# Design review: a helical minibinder against a Bacillaceae integrase

## The starting design

The target was an integrase family protein from Bacillaceae, possibly a single domain of it.

Target sequence: MENALFEFMYSTGCRIGEVVKLNRNDINFHANSVIVHGKGDKEREVYFNTRCSIWLKRYLDERDDEDSCLLRKEGQTGV

The starting design was a 71-residue minibinder with three helices.

Starting sequence: SRREAEGRVALFASIFIAVADHQGISLRRTARALDSMAPEIANELGMSESTVRRIMRRRVRAFDRFLRELQ

Predicted structure:
Amino acid sequence: MENALFEFMYSTGCRIGEVVKLNRNDINFHANSVIVHGKGDKEREVYFNTRCSIWLKRYLDERDDEDSCLLRKEGQTGV
Amino acid sequence: SRREAEGRVALFASIFIAVADHQGISLRRTARALDSMAPEIANELGMSESTVRRIMRRRVRAFDRFLRELQ
Repeated sequence: MENALFEFMYSTGCRIGEVVKLNRNDINFHANSVIVHGKGDKEREVYFNTRCSIWLKRYLDERDDEDSCLLRKEGQTGV
Repeated sequence: SRREAEGRVALFASIFIAVADHQGISLRRTARALDSMAPEIANELGMSESTVRRIMRRRVRAFDRFLRELQ
């Protein structure tokens, strides 16, 4: 098991089926953390650094631009 | 929907990369870990493994480009 996968799954107490349900609203850019909702409504907080905060915001901004285009054509909103 | 499922893969991969970077895990090891999860993620979301891997690799490349910009 790769260390990153092991540490993420271990620290969150979550299975893959639970982590695929992560939402952009689970990202806390004030704390540079992600809230992972595990089994039995347990919440765990995992952290990222400032450079990755910039990178994540860039990704989300790109998604919003693409979704705006697609929304005009197809009426969909992204996750 | 298919777009929602693809979006979930991309978001998860992006968060996973960010957390791994904070923990000091190399991008190469992070990419291998993502790749190892692709079968289960594909099954959970009703996607092909190839589509999941393609999305994950795209996110890995985006992070690699981002890191190069910082230098």

All structures and outcomes here were computed, so every statement about binding is a prediction from a modelled interface, not a measurement.

Binder helix 1 ran across a largely hydrophobic surface. Its Ile15 lay against target Leu22, Ile27 and Val34, its Ala18 against Phe48, Cys52 and Leu56, and its Phe12 and Phe16 against Phe8. Binder Asp21 hydrogen-bonded to target Asn49 and formed a salt bridge with Arg51. On one flank, helix 2 covered target Ile16 and Val20. On the other, helix 3 laid its Phe63 and Phe66 against target Trp55.

## Helix 1 and its two flanks

The first variant combined S14A, A33V and L67Q, and the modelled interaction got weaker. Binder Ala14 kept the serine's contact with target Trp55 and added Tyr59, while Val33 settled against target Leu5. However, the polar Gln67 only grazed target Arg51, where leucine had packed, and binder Phe12 left target Phe8. These losses may have outweighed the gains.

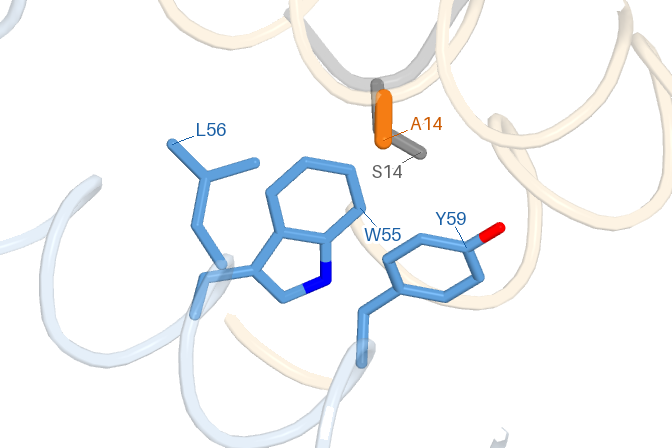
S14A near target Trp55, Leu56 and Tyr59, with the old side chain gray, the new one orange and target residues blue. Each close-up shows one of several predicted models, with close polar atoms joined by dashes; some don't hold up in repeat predictions, and the text doesn't count them.

A20K, E44N and F63T together were predicted to be very damaging. Binder Lys20 found no stable partner, and the shorter Asn44 only brushed target Gly17, which glutamate had rested on. Thr63 retained target Trp55 but lost Cys52, plausibly because it offered much less nonpolar surface than phenylalanine.

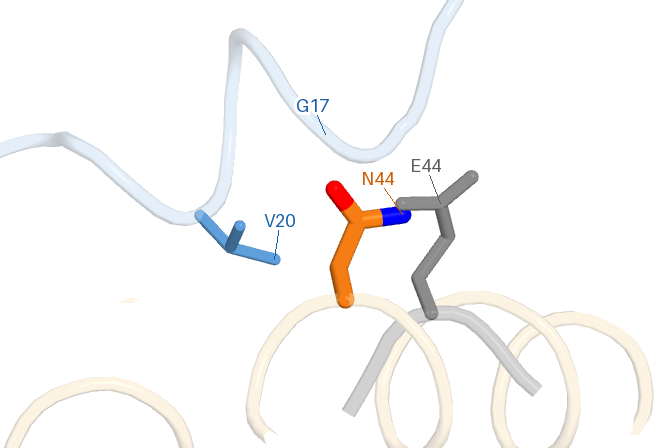
E44N beside target Gly17 and Val20.

The variant with L11Y and R32G ranked far lower. Binder Leu11 had packed on target Asn23, whereas tyrosine also reached Leu22, Ile27, Tyr59 and Leu60 and hydrogen-bonded to the backbone of Asn23 and Arg24. Binder position 32 had no lasting target contact either way. The contacts did not explain the drop, although glycine could have destabilized helix 2.

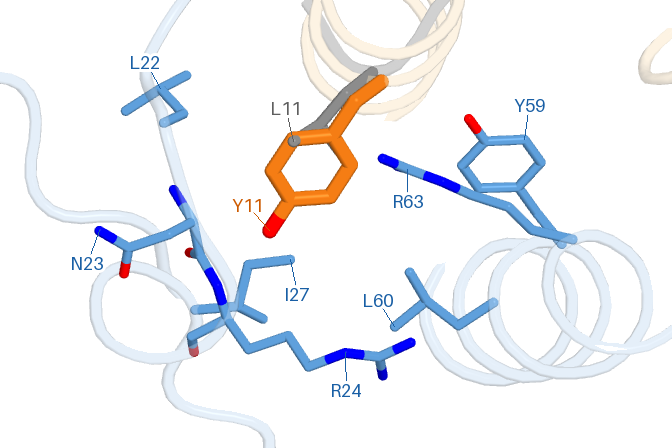
L11Y among target Leu22, Asn23, Arg24, Ile27, Tyr59, Leu60 and Arg63.

With E40R and R59K, the design was predicted to bind more weakly. Binder position 40 stayed on target Ile16 despite the charge reversal. Binder Arg59 had lain against target Trp55 and Tyr59, but lysine kept only Tyr59, and binder Ile17 also left Trp55. Arginine's flat guanidinium group may have suited this aromatic surface better.

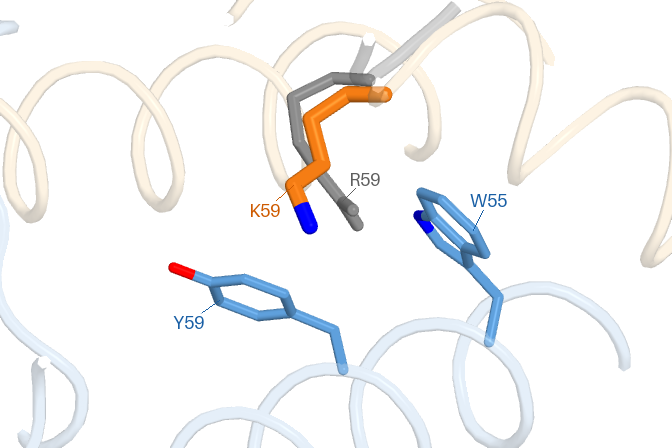
R59K next to target Trp55 and Tyr59.

For G7E with A18K, the predicted effect was strongly negative. The complex could no longer be modelled with confidence. Binder Gly7 had been at the margin, but Ala18 had sat against target Phe48, Cys52 and Leu56. A long, charged side chain in that hydrophobic spot was the likelier cause.

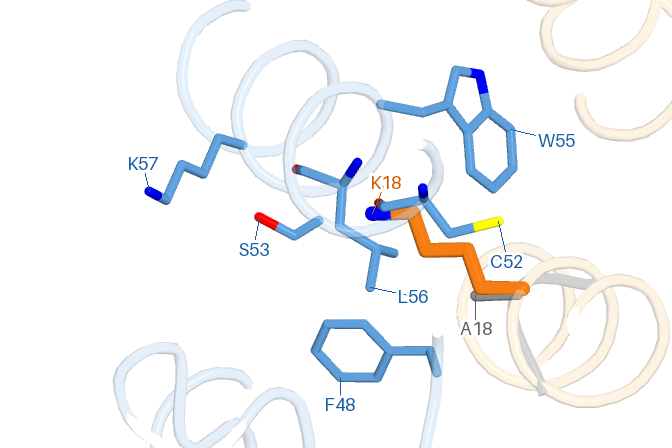
A18K, laid onto the earlier design's pose, with target Phe48, Cys52, Ser53, Trp55, Leu56 and Lys57.

## The central stretch of helix 1

F12K, S14V and F16M came next, and the modelled interaction got stronger. Binder Phe12 had packed on target Phe8 and Val19. Lysine instead lay along Val19 and Val20 and hydrogen-bonded to the backbone of Val20 and Leu22, using both its nonpolar stem and its amino tip. Binder Val14 extended the serine's contact with target Trp55 to Leu56 and Tyr59. Binder Met16 gave up target Ala4 and Leu5, kept Phe8, and reached Thr12, Cys14 and Val19.

The binder also shifted, bringing its Ala20 and Ile25 onto target Phe8. No single mutation could be credited, and all three were carried forward in the best design so far.

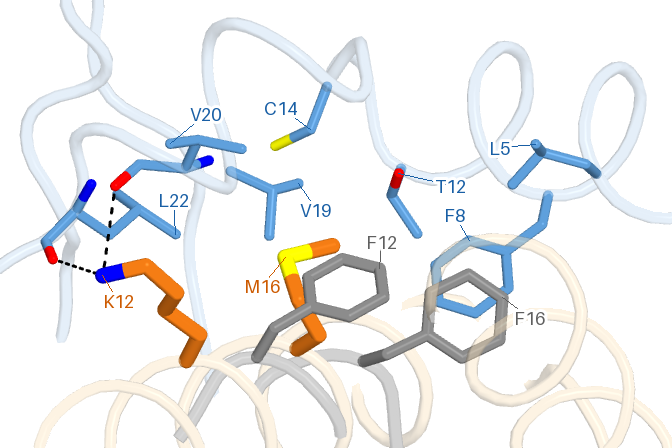
F16M and F12K with target Leu5, Phe8, Thr12, Cys14, Val19, Val20 and Leu22.

On that background, I15V, E40M and F63V ranked far lower. Binder Val15 still met target Leu22, Ile27 and Val34, though the smaller side chain may have filled the site less well. Binder Met40 stayed on target Ile16, as glutamate had. Binder Val63 lost target Cys52, just as threonine had earlier.

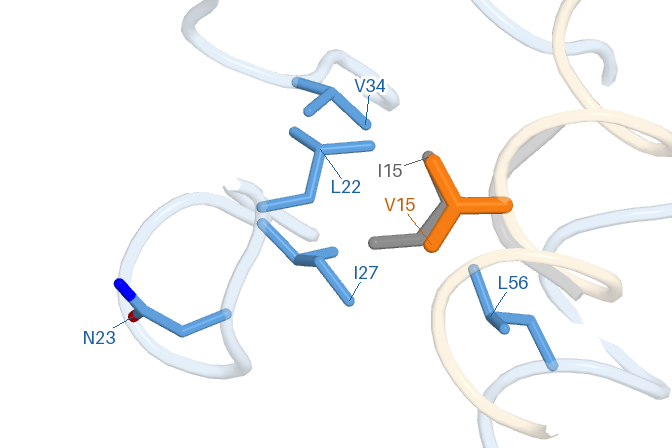
I15V among target Leu22, Asn23, Ile27, Val34 and Leu56.

I15V was also combined with D21F and F66Y, and the predicted effect was again strongly negative. The binder moved, although its Val15 kept the same partners. Binder Phe21 retained target Cys52 but could not replace the aspartate's hydrogen bond to Asn49 or salt bridge to Arg51, a plausible cost. Binder Tyr66 gained a hydrogen bond to the backbone of target Arg51 and lost Ile54.

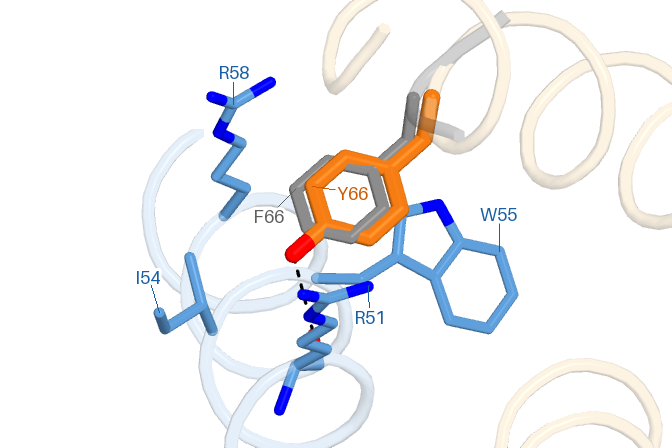
F66Y beside target Arg51, Ile54, Trp55 and Arg58.

The pair R3T and M16V was predicted to be advantageous. Binder Arg3 had only skimmed target Asp67, and threonine made no persistent contact. Binder Val16 kept target Phe8 and Val19 while giving up Thr12 and Cys14. Elsewhere, binder Arg29 now packed on target Ala4 and Glu7, forming a salt bridge with the latter, and binder Ile25 also reached Glu7. The compact valine may have let this flank settle differently. Both mutations joined the best design so far.

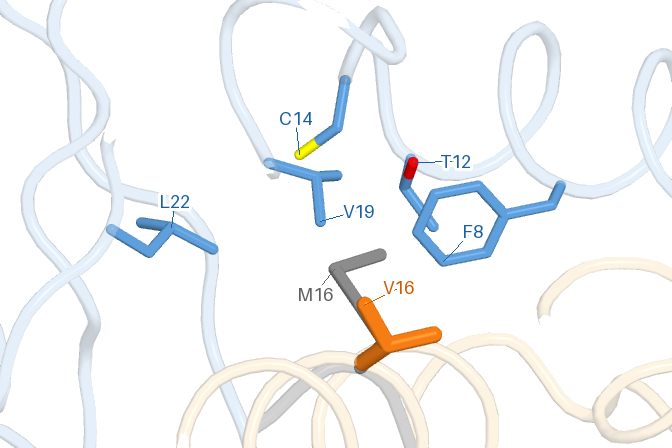
M16V with target Phe8, Thr12, Cys14, Val19 and Leu22.

## Around target Val20 and Leu22

With K12F and R29E, the modelled interaction got much weaker. Binder Phe12 covered target Val19 and Val20 but could not make the lysine's hydrogen bonds to the backbone. Binder Glu29 lost the arginine's contacts, including the salt bridge to target Glu7. The pose shifted, and binder Val16 came away from target Phe8 and Val19.

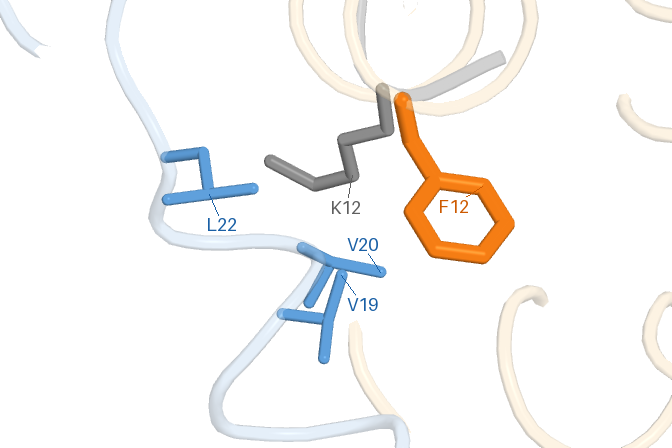
K12F next to target Val19, Val20 and Leu22.

I15S with E69W was predicted to be severely damaging. No reliable binding arrangement emerged. Serine put a small polar group where binder Ile15 had met target Leu22, Ile27 and Val34, and tryptophan removed the charge that had paired binder Glu69 with target Arg58. The loss of central hydrophobic packing probably mattered more.

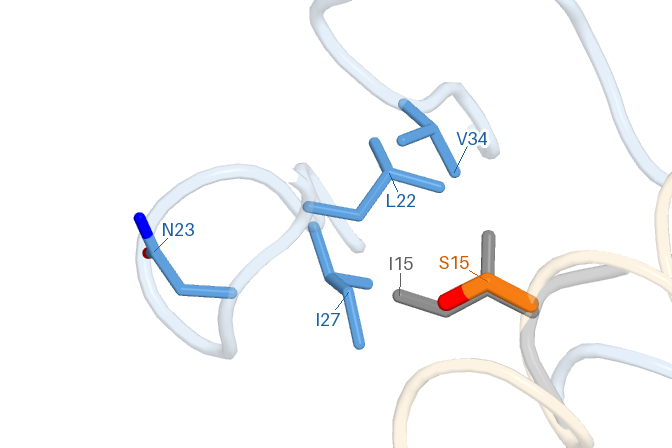
I15S, laid onto the earlier design's pose, with target Leu22, Asn23, Ile27 and Val34.

The variant carrying K12E and V14F ranked far lower. Binder Glu12 still lay on target Val19 and Val20 but lost the hydrogen bonds, as expected for a carboxylate that cannot donate to backbone carbonyls. Binder Phe14 kept the valine's partners, target Trp55, Leu56 and Tyr59. Its bulk may have displaced the helix a little, since binder Ala10 left target Tyr59.

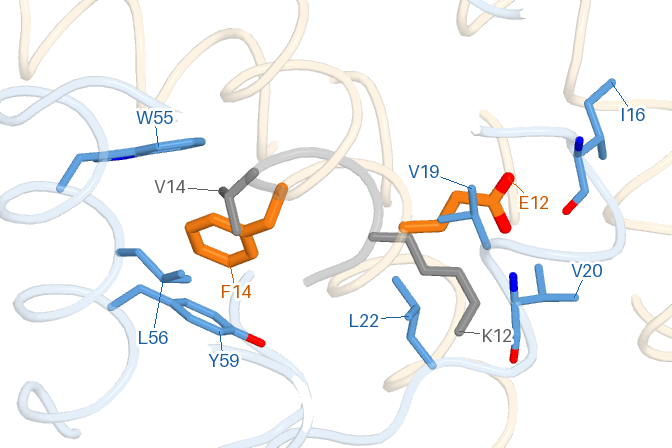
V14F and K12E with target Ile16, Val19, Val20, Leu22, Trp55, Leu56 and Tyr59.

K12Y and F63S gave a design predicted to bind much more weakly. Binder Tyr12 packed only on target Val19, and its hydroxyl did not recover the lysine's hydrogen bonds. Binder Ser63 lost target Cys52, like the other small residues tried there. The pose also changed, separating binder Ile15 from target Ile27.

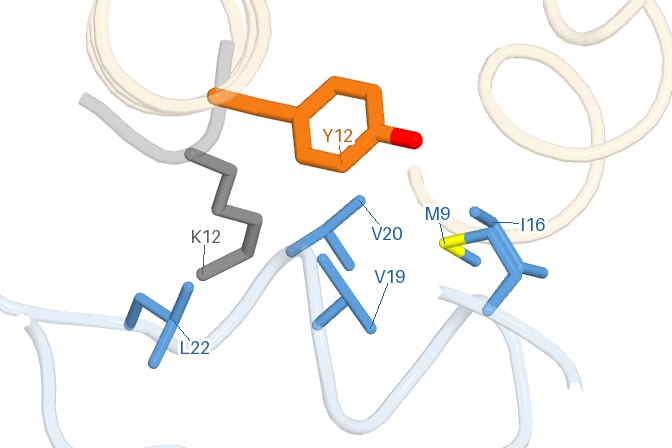
K12Y near target Met9, Ile16, Val19, Val20 and Leu22.

The predicted effect of R8K, I15Q and R29H was strongly negative. The binder's placement became uncertain, leaving only the old contacts to reason from. Binder Arg8 had hardly engaged the target, while Arg29 had paired with target Glu7. Gln15 introduced a polar amide at the site lined by target Leu22, Ile27 and Val34, probably a poor match, as with serine.

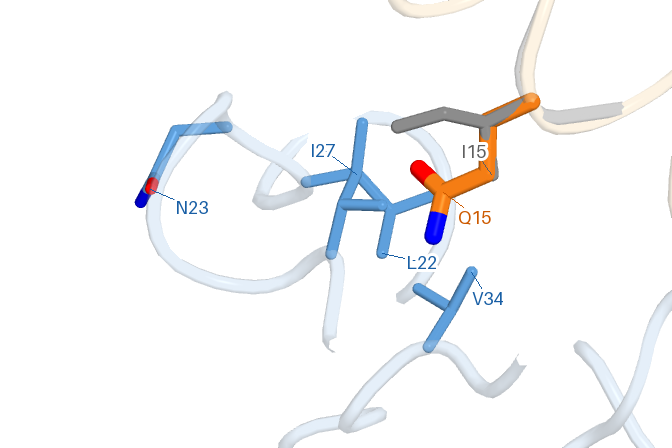
I15Q, laid onto the earlier design's pose, with target Leu22, Asn23, Ile27 and Val34.

I41K together with A62I ranked far lower. Again there was no trustworthy pose. Binder Ile41 had only grazed target Val20, and binder Ala62 had only grazed Trp55, so lost contacts explained little. The added charge or bulk may have disturbed the binder's own helix packing.

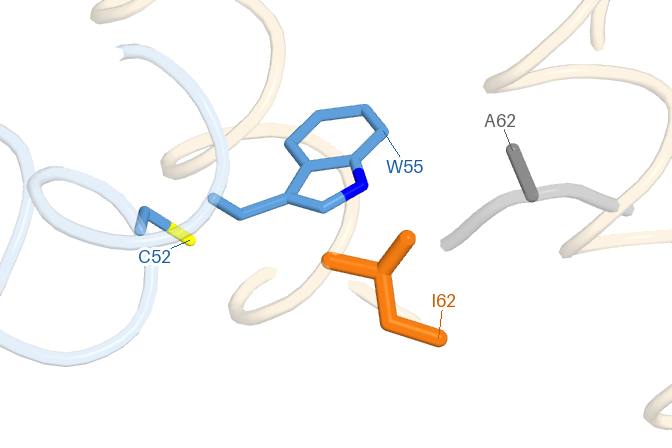
A62I, laid onto the earlier design's pose, near target Cys52 and Trp55.

## Along helix 1 and out to the rim

With E4W and A10M, the modelled interaction became far weaker. Binder position 4 made no regular contact before or after, and binder Met10 packed on target Tyr59 as alanine had. The contacts offered no explanation, and the larger hydrophobic side chains found no new packing partners.

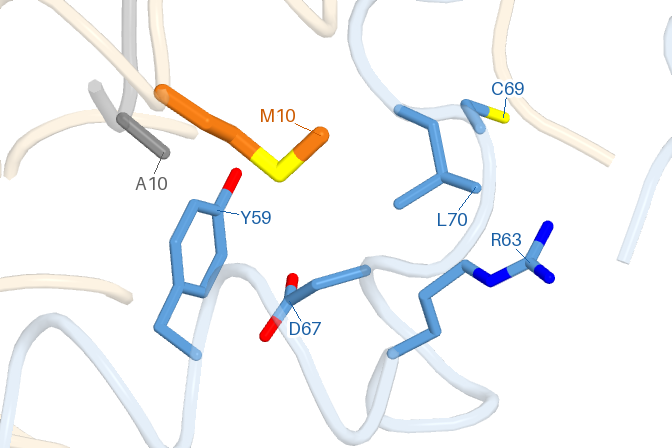
A10M with target Tyr59, Arg63, Asp67, Cys69 and Leu70.

V14P and V16F were predicted to be highly damaging. The modelling produced no dependable complex. Binder Val14 had packed on target Trp55, Leu56 and Tyr59, and Val16 on Phe8 and Val19. Phenylalanine had fitted at position 16 in the starting pose, so suspicion fell mainly on proline, which lacks the backbone NH needed in mid-helix.

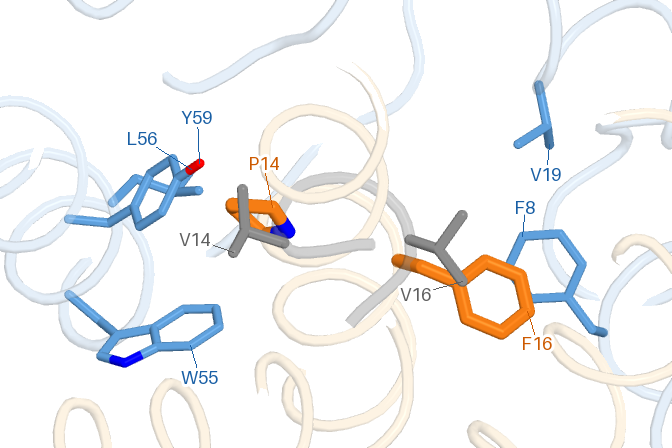
V16F and V14P, laid onto the earlier design's pose, with target Phe8, Val19, Trp55, Leu56 and Tyr59.

The combination of E4M, H22W and S36V was predicted to bind more weakly. Binder Met4, like glutamate, had no steady partner. Binder Trp22 added target Asn49 to the histidine's Tyr47 and Phe48, and binder Val36 added target Met1 to Leu5. Binder Arg29 stopped packing on target Ala4 and Glu7, but the contacts gave no clear cause for the decline.

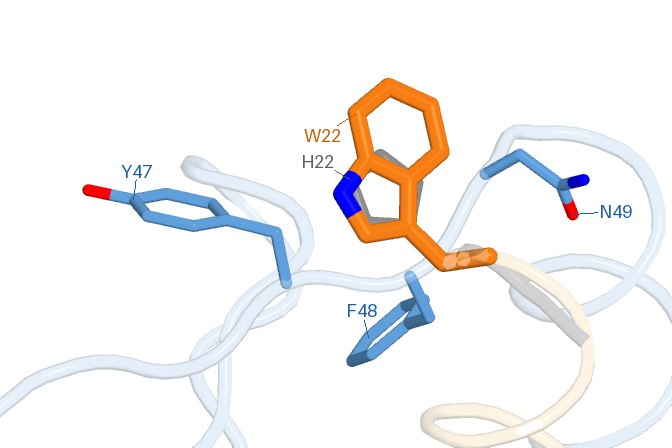
H22W beside target Tyr47, Phe48 and Asn49.

G7R, H22Y and R29E were predicted to be tolerated, ranking about level with the best design so far. Binder Gly7 had made a backbone hydrogen bond to target Arg63. Arginine made one to Tyr59 instead and formed salt bridges with target Glu66 and Asp67, though it lay close to the like-charged Arg63. Binder Tyr22 added target Asn49, while binder Glu29 traded the salt bridge with target Glu7 for a like-charge approach.

Gains and losses may have cancelled, and the mutations were not kept. The result did suggest that R29E alone need not account for the earlier drop with K12F.

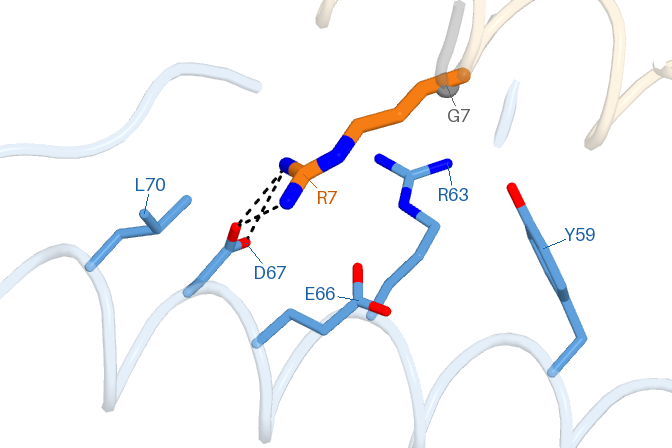
G7R among target Tyr59, Arg63, Glu66, Asp67 and Leu70.

## The resulting interface

The best design overall carried R3T, F12K, S14V and F16V, the last reached by way of methionine. It ranked higher than the start, and its interface was modelled with confidence.

Final sequence: SRTEAEGRVALKAVIVIAVADHQGISLRRTARALDSMAPEIANELGMSESTVRRIMRRRVRAFDRFLRELQ

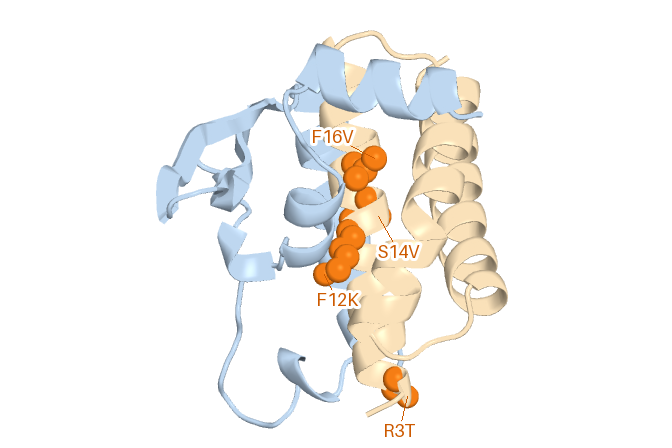
The whole final complex, with the target pale blue, the binder pale orange and side chains that differ from the start as orange spheres.

## What the target wants from a binder

Because mutations were always tested in groups, preferences at single positions remain inferences. The predictions favored a helix 1 with closely fitted nonpolar side chains: binder Ile15 against target Leu22, Ile27 and Val34; Ala18 against Phe48, Cys52 and Leu56; Val14 against Trp55, Leu56 and Tyr59; and Val16 against Phe8 and Val19.

Beside this core, they favored a long hydrogen-bond donor, binder Lys12, reaching the backbone of target Val20 and Leu22, and an acidic binder Asp21 facing target Asn49 and Arg51. On helix 3, they favored keeping binder Phe63 over target Cys52 and Trp55, alongside Phe66 and Arg59. The salt bridge from binder Arg29 to target Glu7 appeared more negotiable.

The predictions argued against smaller or polar residues at binder positions 15 and 63, aromatic or acidic residues at 12, lysine at 18, and proline within helix 1. They also gave no support to adding hydrophobic bulk at the rim, where extra contacts alone did not bring tighter predicted binding.